Designing a minibinder for a metal-dependent phosphohydrolase

The target is a metal-dependent phosphohydrolase from the Microgenomates group, or possibly one domain of it. Its site is mostly helical, with hydrophobic side chains bordered by polar and charged ones.

Target sequence: MSKEYEVQESQLVVATREHFTRTISEGDPVHQFFPHHVRQVEKWASRILEFYPEADREVVLLAVWLHDIGHTNKANMENHEIYSEQEARVFLPTLGLPEERIDMVAHCVRTHRCKPDALPETIEAKVLAAADSASHMTDIVYIYMLNDGISKESVLDKLERDIRDTQSIPEPLQEQLIPLQTAWRELISVFPE

The starting binder, 84 residues long: SEAERRRTERRVVKAFIKVFKLAEADEDDEINDILDEFLDLIDESDDVDEAVDEFIDVLQDFREDDDIADFADALIKLFRKLRR

Predicted structure:
Amino acid sequence: MSKEYEVQESQLVVATREHFTRTISEGDPVHQFFPHHVRQVEKWASRILEFYPEADREVVLLAVWLHDIGHTNKANMENHEIYSEQEARVFLPTLGLPEERIDMVAHCVRTHRCKPDALPETIEAKVLAAADSASHMTDIVYIYMLNDGISKESVLDKLERDIRDTQSIPEPLQEQLIPLQTAWRELISVFPE
Amino acid sequence: SEAERRRTERRVVKAFIKVFKLAEADEDDEINDILDEFLDLIDESDDVDEAVDEFIDVLQDFREDDDIADFADALIKLFRKLRR
């Protein structure tokens, strides 16, 4: 069987992307970059998933499009993963997902920040967390921080944490990140204060 | 020194273009060709600020592509802030 038998996207994932996009468009304009960020997370998650056929691809992709939805209000920034889980538990039943699958997606969303009290416990959740960290290197987060006047030391520290948090992804993907990491390190180090 | 300043500015701009290529344009040959032309322009230009202005104009065209629009927009804001 060729891998092309999985070419078509899940209708549940399509509906979830539409839900995310609508929710962000109705929210605070400061969140304009989230659709791009989430597309980068999806790209990285899809690449990682190619190495783990045992992982539930639909669960991961649903979680990708729900994990940052809690940022619909600026007040949610500190605990966005908690609000994202709440939204996932409201939204996913409307798609007809069984409770067990909702719990799987909700766990990915709740644990994607890898806080000590909420660590990823499934392969799906670990894929999302790693994809999220890798996506920071291909989205606008470091540029946003530099534009906000955050110190170069703090931006570099964020980059190094993201690099550390991607150490578990397959070696070929880590190798793809090396040129990007090098370019970001140089950029941040030479950027004017 | 002015020479050192220009070398630093070229390095910053080239690093941004390289990041853009690696982050946003990885499989788009047309976009990558355009970015490679700007890497050459930056290397050849006596006036880095003028070269950056030309790059900003191209980044504005990239804003029409949903896949790269947010990255392009963020860079435009950053480059304009650097001009103050």

All structures and outcomes here are predicted rather than measured, and real binding may differ.

The binder meets the site with its first and fourth helices. Each candidate makes one or two substitutions in the current lead, initially the starting design, and is compared with it.

With Lys18 changed to Arg, affinity for the target will probably stay put. This first-helix lysine has no consistent partner, and arginine only grazes the target's Glu186. The lead is unchanged.

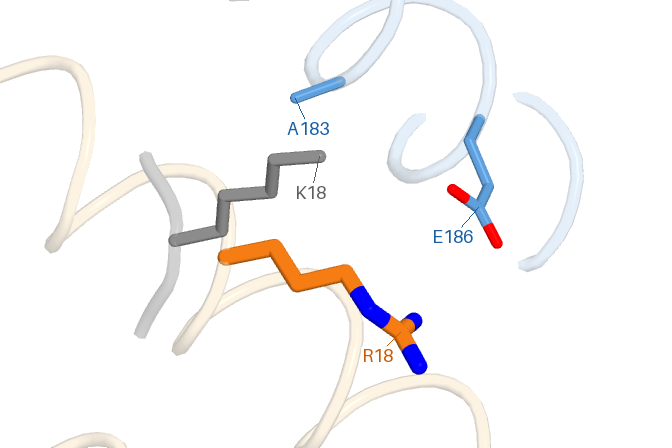
Lys18 to Arg near target Ala183 and Glu186, with the old side chain gray, the new one orange and target residues blue. Throughout, dashed lines are the polar contacts of just the one model drawn; only those that persist from model to model count as bonds in the text.

Predicted affinity for the Phe71 to Asp variant goes down. The ring, on the fourth helix, rests against the target's Asp139, Ile140 and Ile143, whereas aspartate only skims His36 and Ile140. The binder's Ala74 and Leu75 also lose Ile143. A small, charged group likely suits this greasy patch poorly, and Phe71 stays.

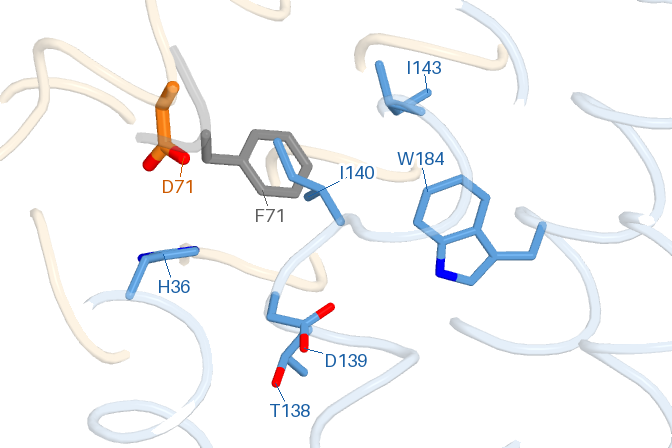
Phe71 to Asp, with target His36, Asp139, Ile140 and Ile143.

Computed for Phe16 to Asp with Lys18 to His: roughly unaltered binding. The binder, however, docks differently. Phe16 lay against the target's Ile143, Leu187 and Phe191, but Asp16 forms a salt bridge with its Arg113, and His18 meets its His71. This says little about tolerance for charge at the original site, and neither substitution is kept.

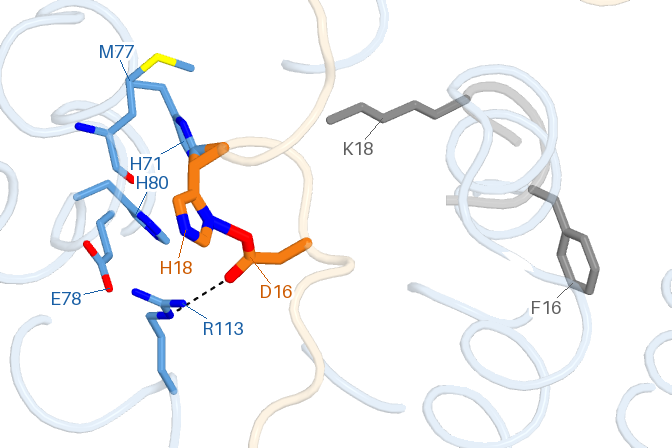
Phe16 to Asp and Lys18 to His, with the old binder overlaid on the new pose near target His71 and Arg113.

The predicted effect of Ala74 to Gly with Leu78 to Lys is negative. Glycine gives up alanine's contacts with the target's Ile140 and Ile143, while lysine retains leucine's partners, Asn147 and Phe191, and adds Pro192. The missing methyl group, glycine's flexibility or a charge beside nonpolar residues could be responsible. Both are dropped.

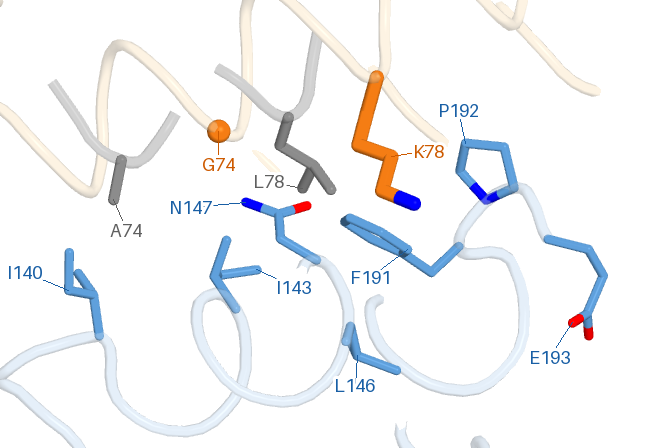
Ala74 to Gly and Leu78 to Lys, with target Ile140, Ile143, Asn147 and Phe191.

If Val12 becomes Ile, affinity will probably decrease. Valine touches the target's Val190 and Phe191, but isoleucine keeps only Val190. The extra carbon may fit awkwardly here, so valine remains.

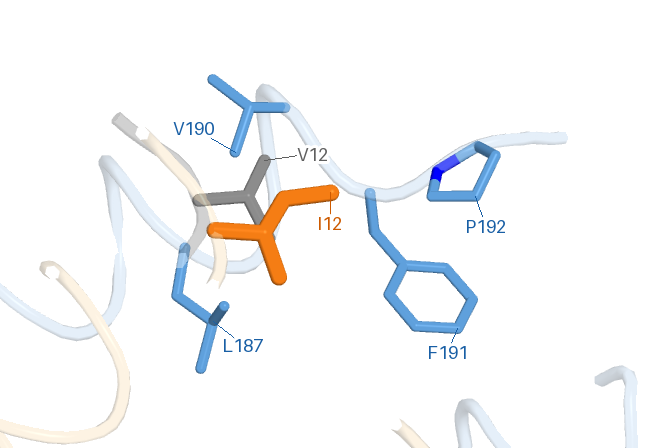
Val12 to Ile, with target Val190 and Phe191.

Predicted affinity for Ala15 to Phe with Glu24 to Leu falls sharply. Phenylalanine extends alanine's contact with the target's Leu187 to Ala183 and Glu186, while leucine forfeits a hydrogen bond to His36. On the fourth helix, Leu78 and Lys81 lose the target's Asn147. The ring may prop the binder away, though either substitution could contribute, and both are discarded.

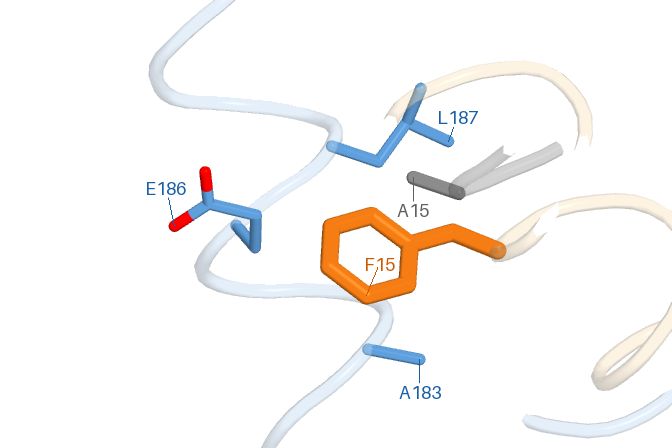
Ala15 to Phe, with target Ala183, Glu186 and Leu187.

Computed for Arg11 to Tyr with Leu82 to Met: much weaker binding. Tyrosine still touches the target's Glu186, but lacks arginine's salt bridge to it and contact with Val190. Methionine keeps the target's Phe191 and loses Pro192. New hydrogen bonds elsewhere apparently cannot make up for this, and the lead stands.

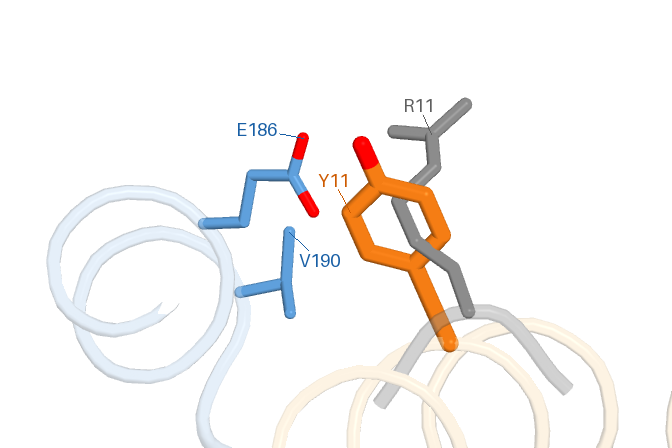
Arg11 to Tyr, with target Glu186 and Val190.

The expected effect of Phe16 to Lys with Val19 to Arg is strongly negative. The original pair covers the target's Ile143, Ala183, Trp184, Leu187 and Phe191. Neither replacement finds a stable partner, and the binder adopts another pose, plausibly because burying two charges on that surface is costly. Neither is retained.

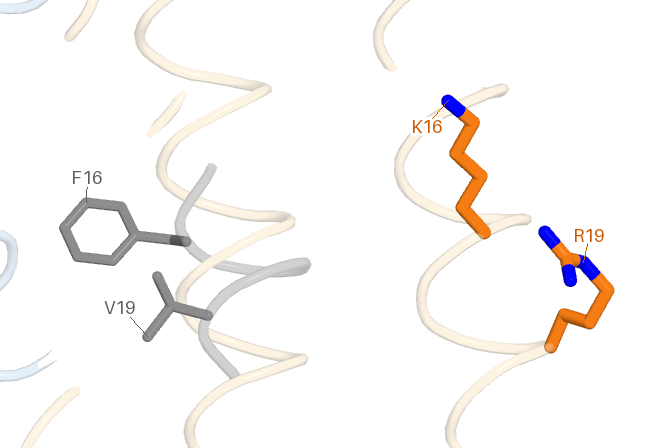
Phe16 to Lys and Val19 to Arg, with the old binder overlaid on the new pose and no target residue close enough to draw.

With Lys18 to Tyr and Phe71 to Ile, affinity will probably drop steeply. Tyrosine reaches the target's Leu180, while isoleucine touches His36 and Ile140 but loses Asp139 and Ile143. The binder shifts, and its Val12, Ala15 and Val19 each lose a partner. The two effects cannot be separated, and the pair is set aside.

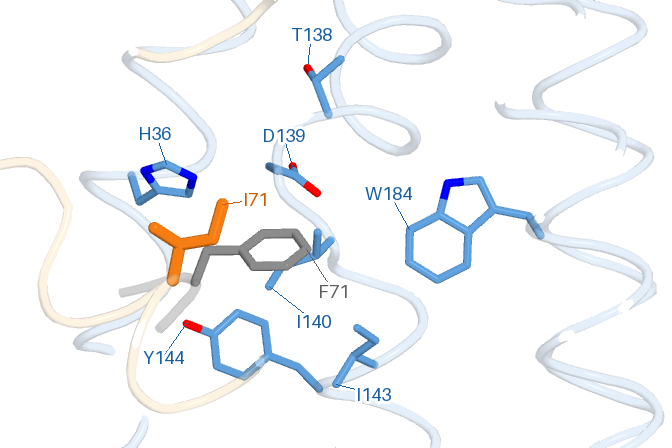
Phe71 to Ile, with target His36, Asp139, Ile140 and Ile143.

Predicted affinity for Ala15 to Val with Phe71 to Leu goes far down. Valine adds the target's Ala183, which the binder's Val19 loses, and leucine holds only Ile140 of the ring's three partners. Crowding at 15, underfilling at 71 or both could explain it. The lead keeps its residues.

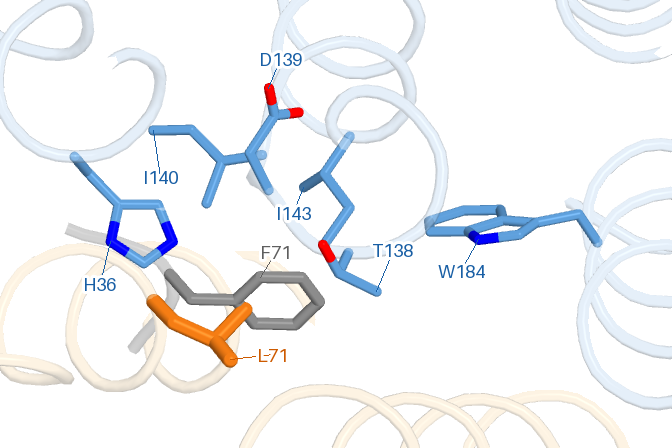
Phe71 to Leu, with target Asp139, Ile140 and Ile143.

Computed for Glu24 to Phe: essentially unchanged binding. The hydrogen bond to the target's His36 disappears and the ring finds no lasting contact, but the binder's Asp67 bonds to His36 and pairs with Arg39, perhaps compensating. Glu24 stays, though it looks dispensable.

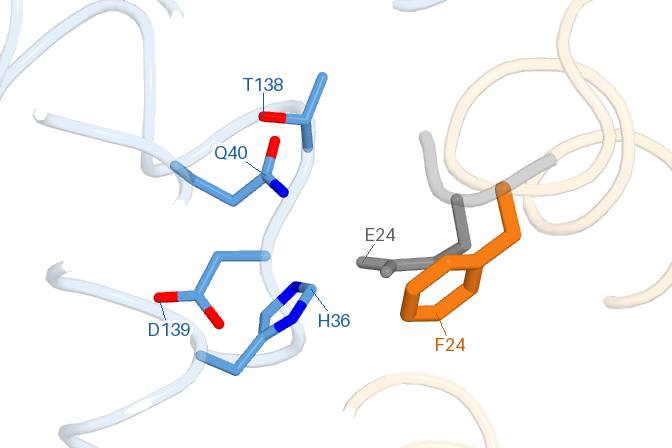
Glu24 to Phe, with target His36 and Gln40.

The predicted effect of Lys77 to Ser is positive. Both side chains only brush the target's Asn147, and the binder's Leu75 loses Ile143, so the contacts do not explain the gain. This candidate becomes the current lead.

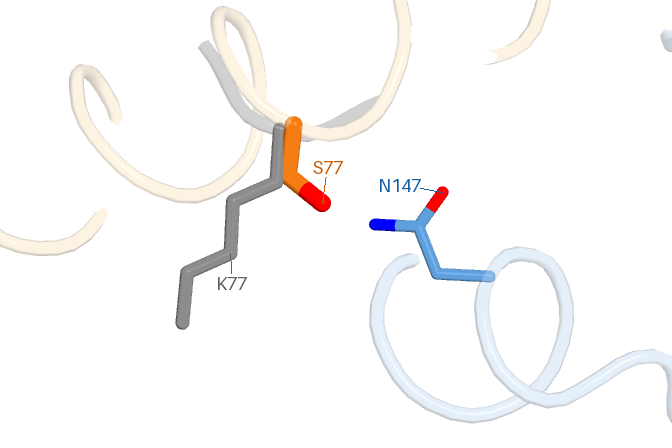
Lys77 to Ser, with target Asn147.

If Lys18 becomes Arg in this new lead, affinity will probably decrease. Lysine grazes the target's Ala183, and arginine adds only a faint contact with Glu186. Nothing there clearly explains why a previously neutral substitution now hurts. Lys18 is retained.

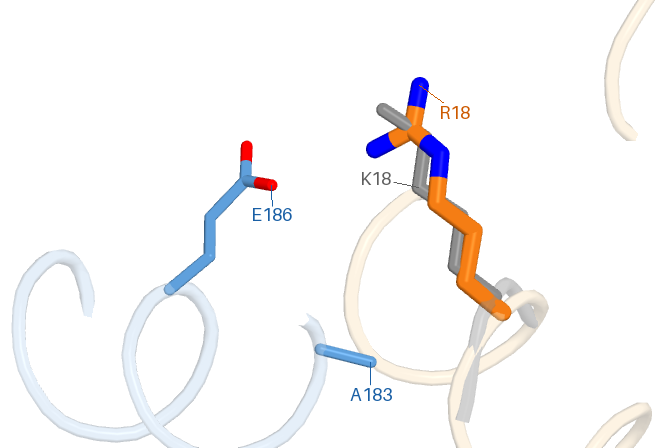
Lys18 to Arg in the Ser77 design, with target Ala183 and Glu186.

Predicted affinity for the Ser77 to Ala variant stays about the same. Either residue sits just within reach of the target's Asn147. Serine remains, but its earlier benefit probably comes from removing the long, charged lysine rather than adding a hydroxyl.

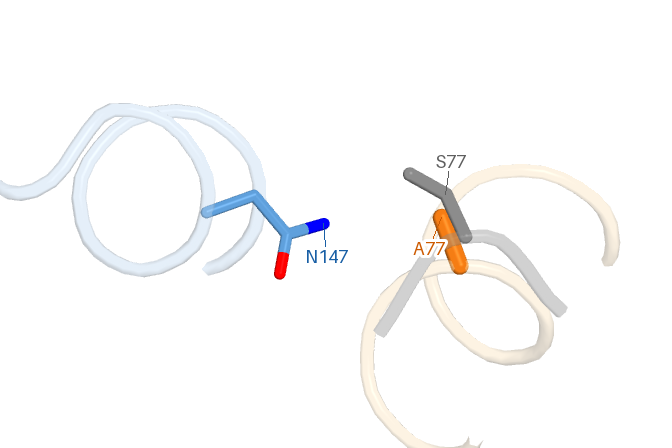
Ser77 to Ala, with target Asn147.

Computed for Phe71 to Trp: tighter binding. Tryptophan keeps the target's Ile140 and Ile143, reaches Trp184 and hydrogen bonds to His36. Elsewhere, the binder's Glu24 gains a salt bridge to Lys43, its Ala74 meets Tyr144 and its Ser77 bonds to Asn147. The larger ring seems to fill space that aspartate, isoleucine and leucine could not, and it joins the current lead.

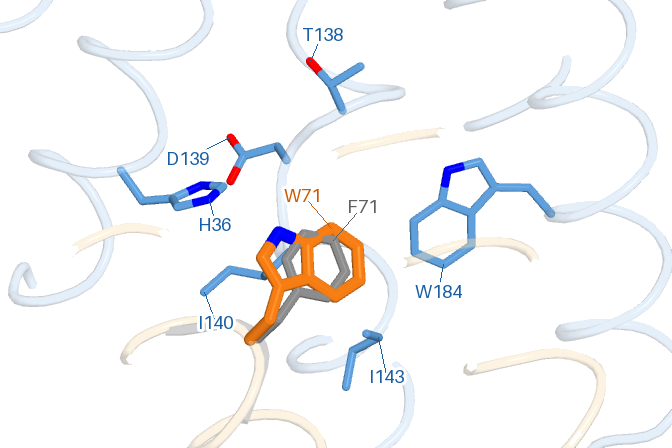
Phe71 to Trp, with target His36, Ile140, Ile143 and Trp184.

The expected effect of Asp66 to Pro with Asp70 to Met is positive. Proline settles against the target's Arg39, which Asp66 only skimmed. Methionine gives up Asp70's salt bridge to Arg39, keeps His36 and adds Phe33 and Ile140. The binder's Arg11 regains its bridge to Glu186, while Trp71 loses its hydrogen bond. Wider nonpolar coverage may explain the gain, though neither substitution can be credited alone. Both are carried forward.

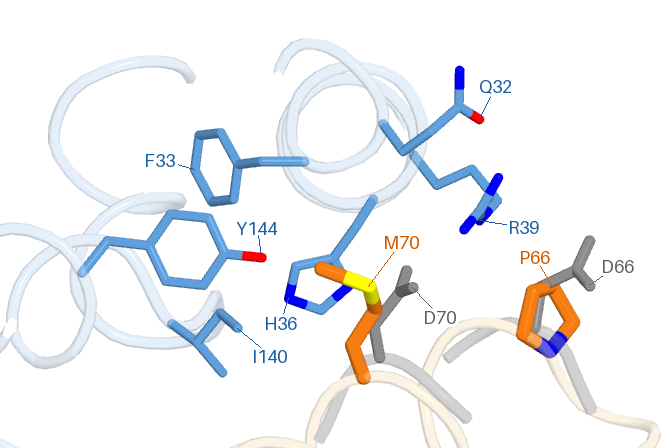
Asp66 to Pro and Asp70 to Met, with target Phe33, His36, Arg39 and Ile140.

That candidate is the best overall, with a confidently modelled interface and far better predicted binding than the start. Its substitutions all lie on the fourth helix: Asp66 to Pro, Asp70 to Met, Phe71 to Trp and Lys77 to Ser.

Final sequence: SEAERRRTERRVVKAFIKVFKLAEADEDDEINDILDEFLDLIDESDDVDEAVDEFIDVLQDFREDPDIAMWADALISLFRKLRR

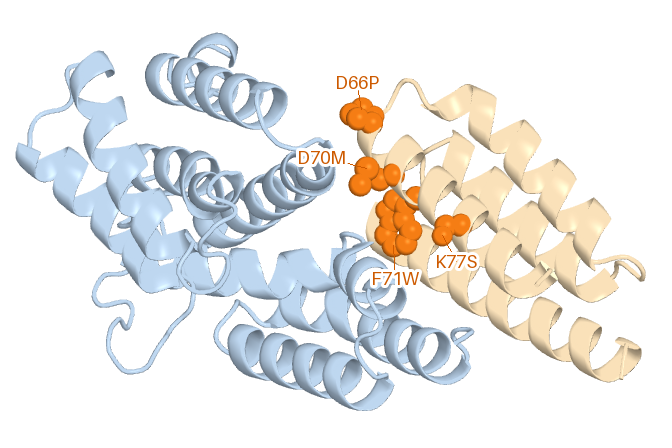
The final complex, with the target pale blue, the binder pale orange and side chains that differ from the start as orange spheres.

For this target, the predictions favor a closely fitted hydrophobic face. On the binder's first helix, that means Val12 against the target's Val190, a small Ala15 against Leu187, and Phe16 and Val19 over Ile143, Ala183, Trp184 and Leu187. On the fourth, they favor a large aromatic at 71, preferably tryptophan, against the target's Ile140 and Trp184. Beside it, Met70, tested only with Pro66, covers the target's Phe33, His36 and Ile140, while the binder's Ala74 and Leu78 meet Ile143 and Phe191 respectively.

Charges seem best placed at the rim, where the binder's Arg11 pairs with Glu186 and its Asp67 with Arg39, and position 77 does better with serine or alanine than with lysine. The predictions argue against isoleucine at 12 and aspartate at 71. Less certainly, since these changes came in pairs, they discourage extra bulk at 15, leucine or isoleucine at 71, glycine at 74, losing Arg11, and positive charges at 16, 19 or 78.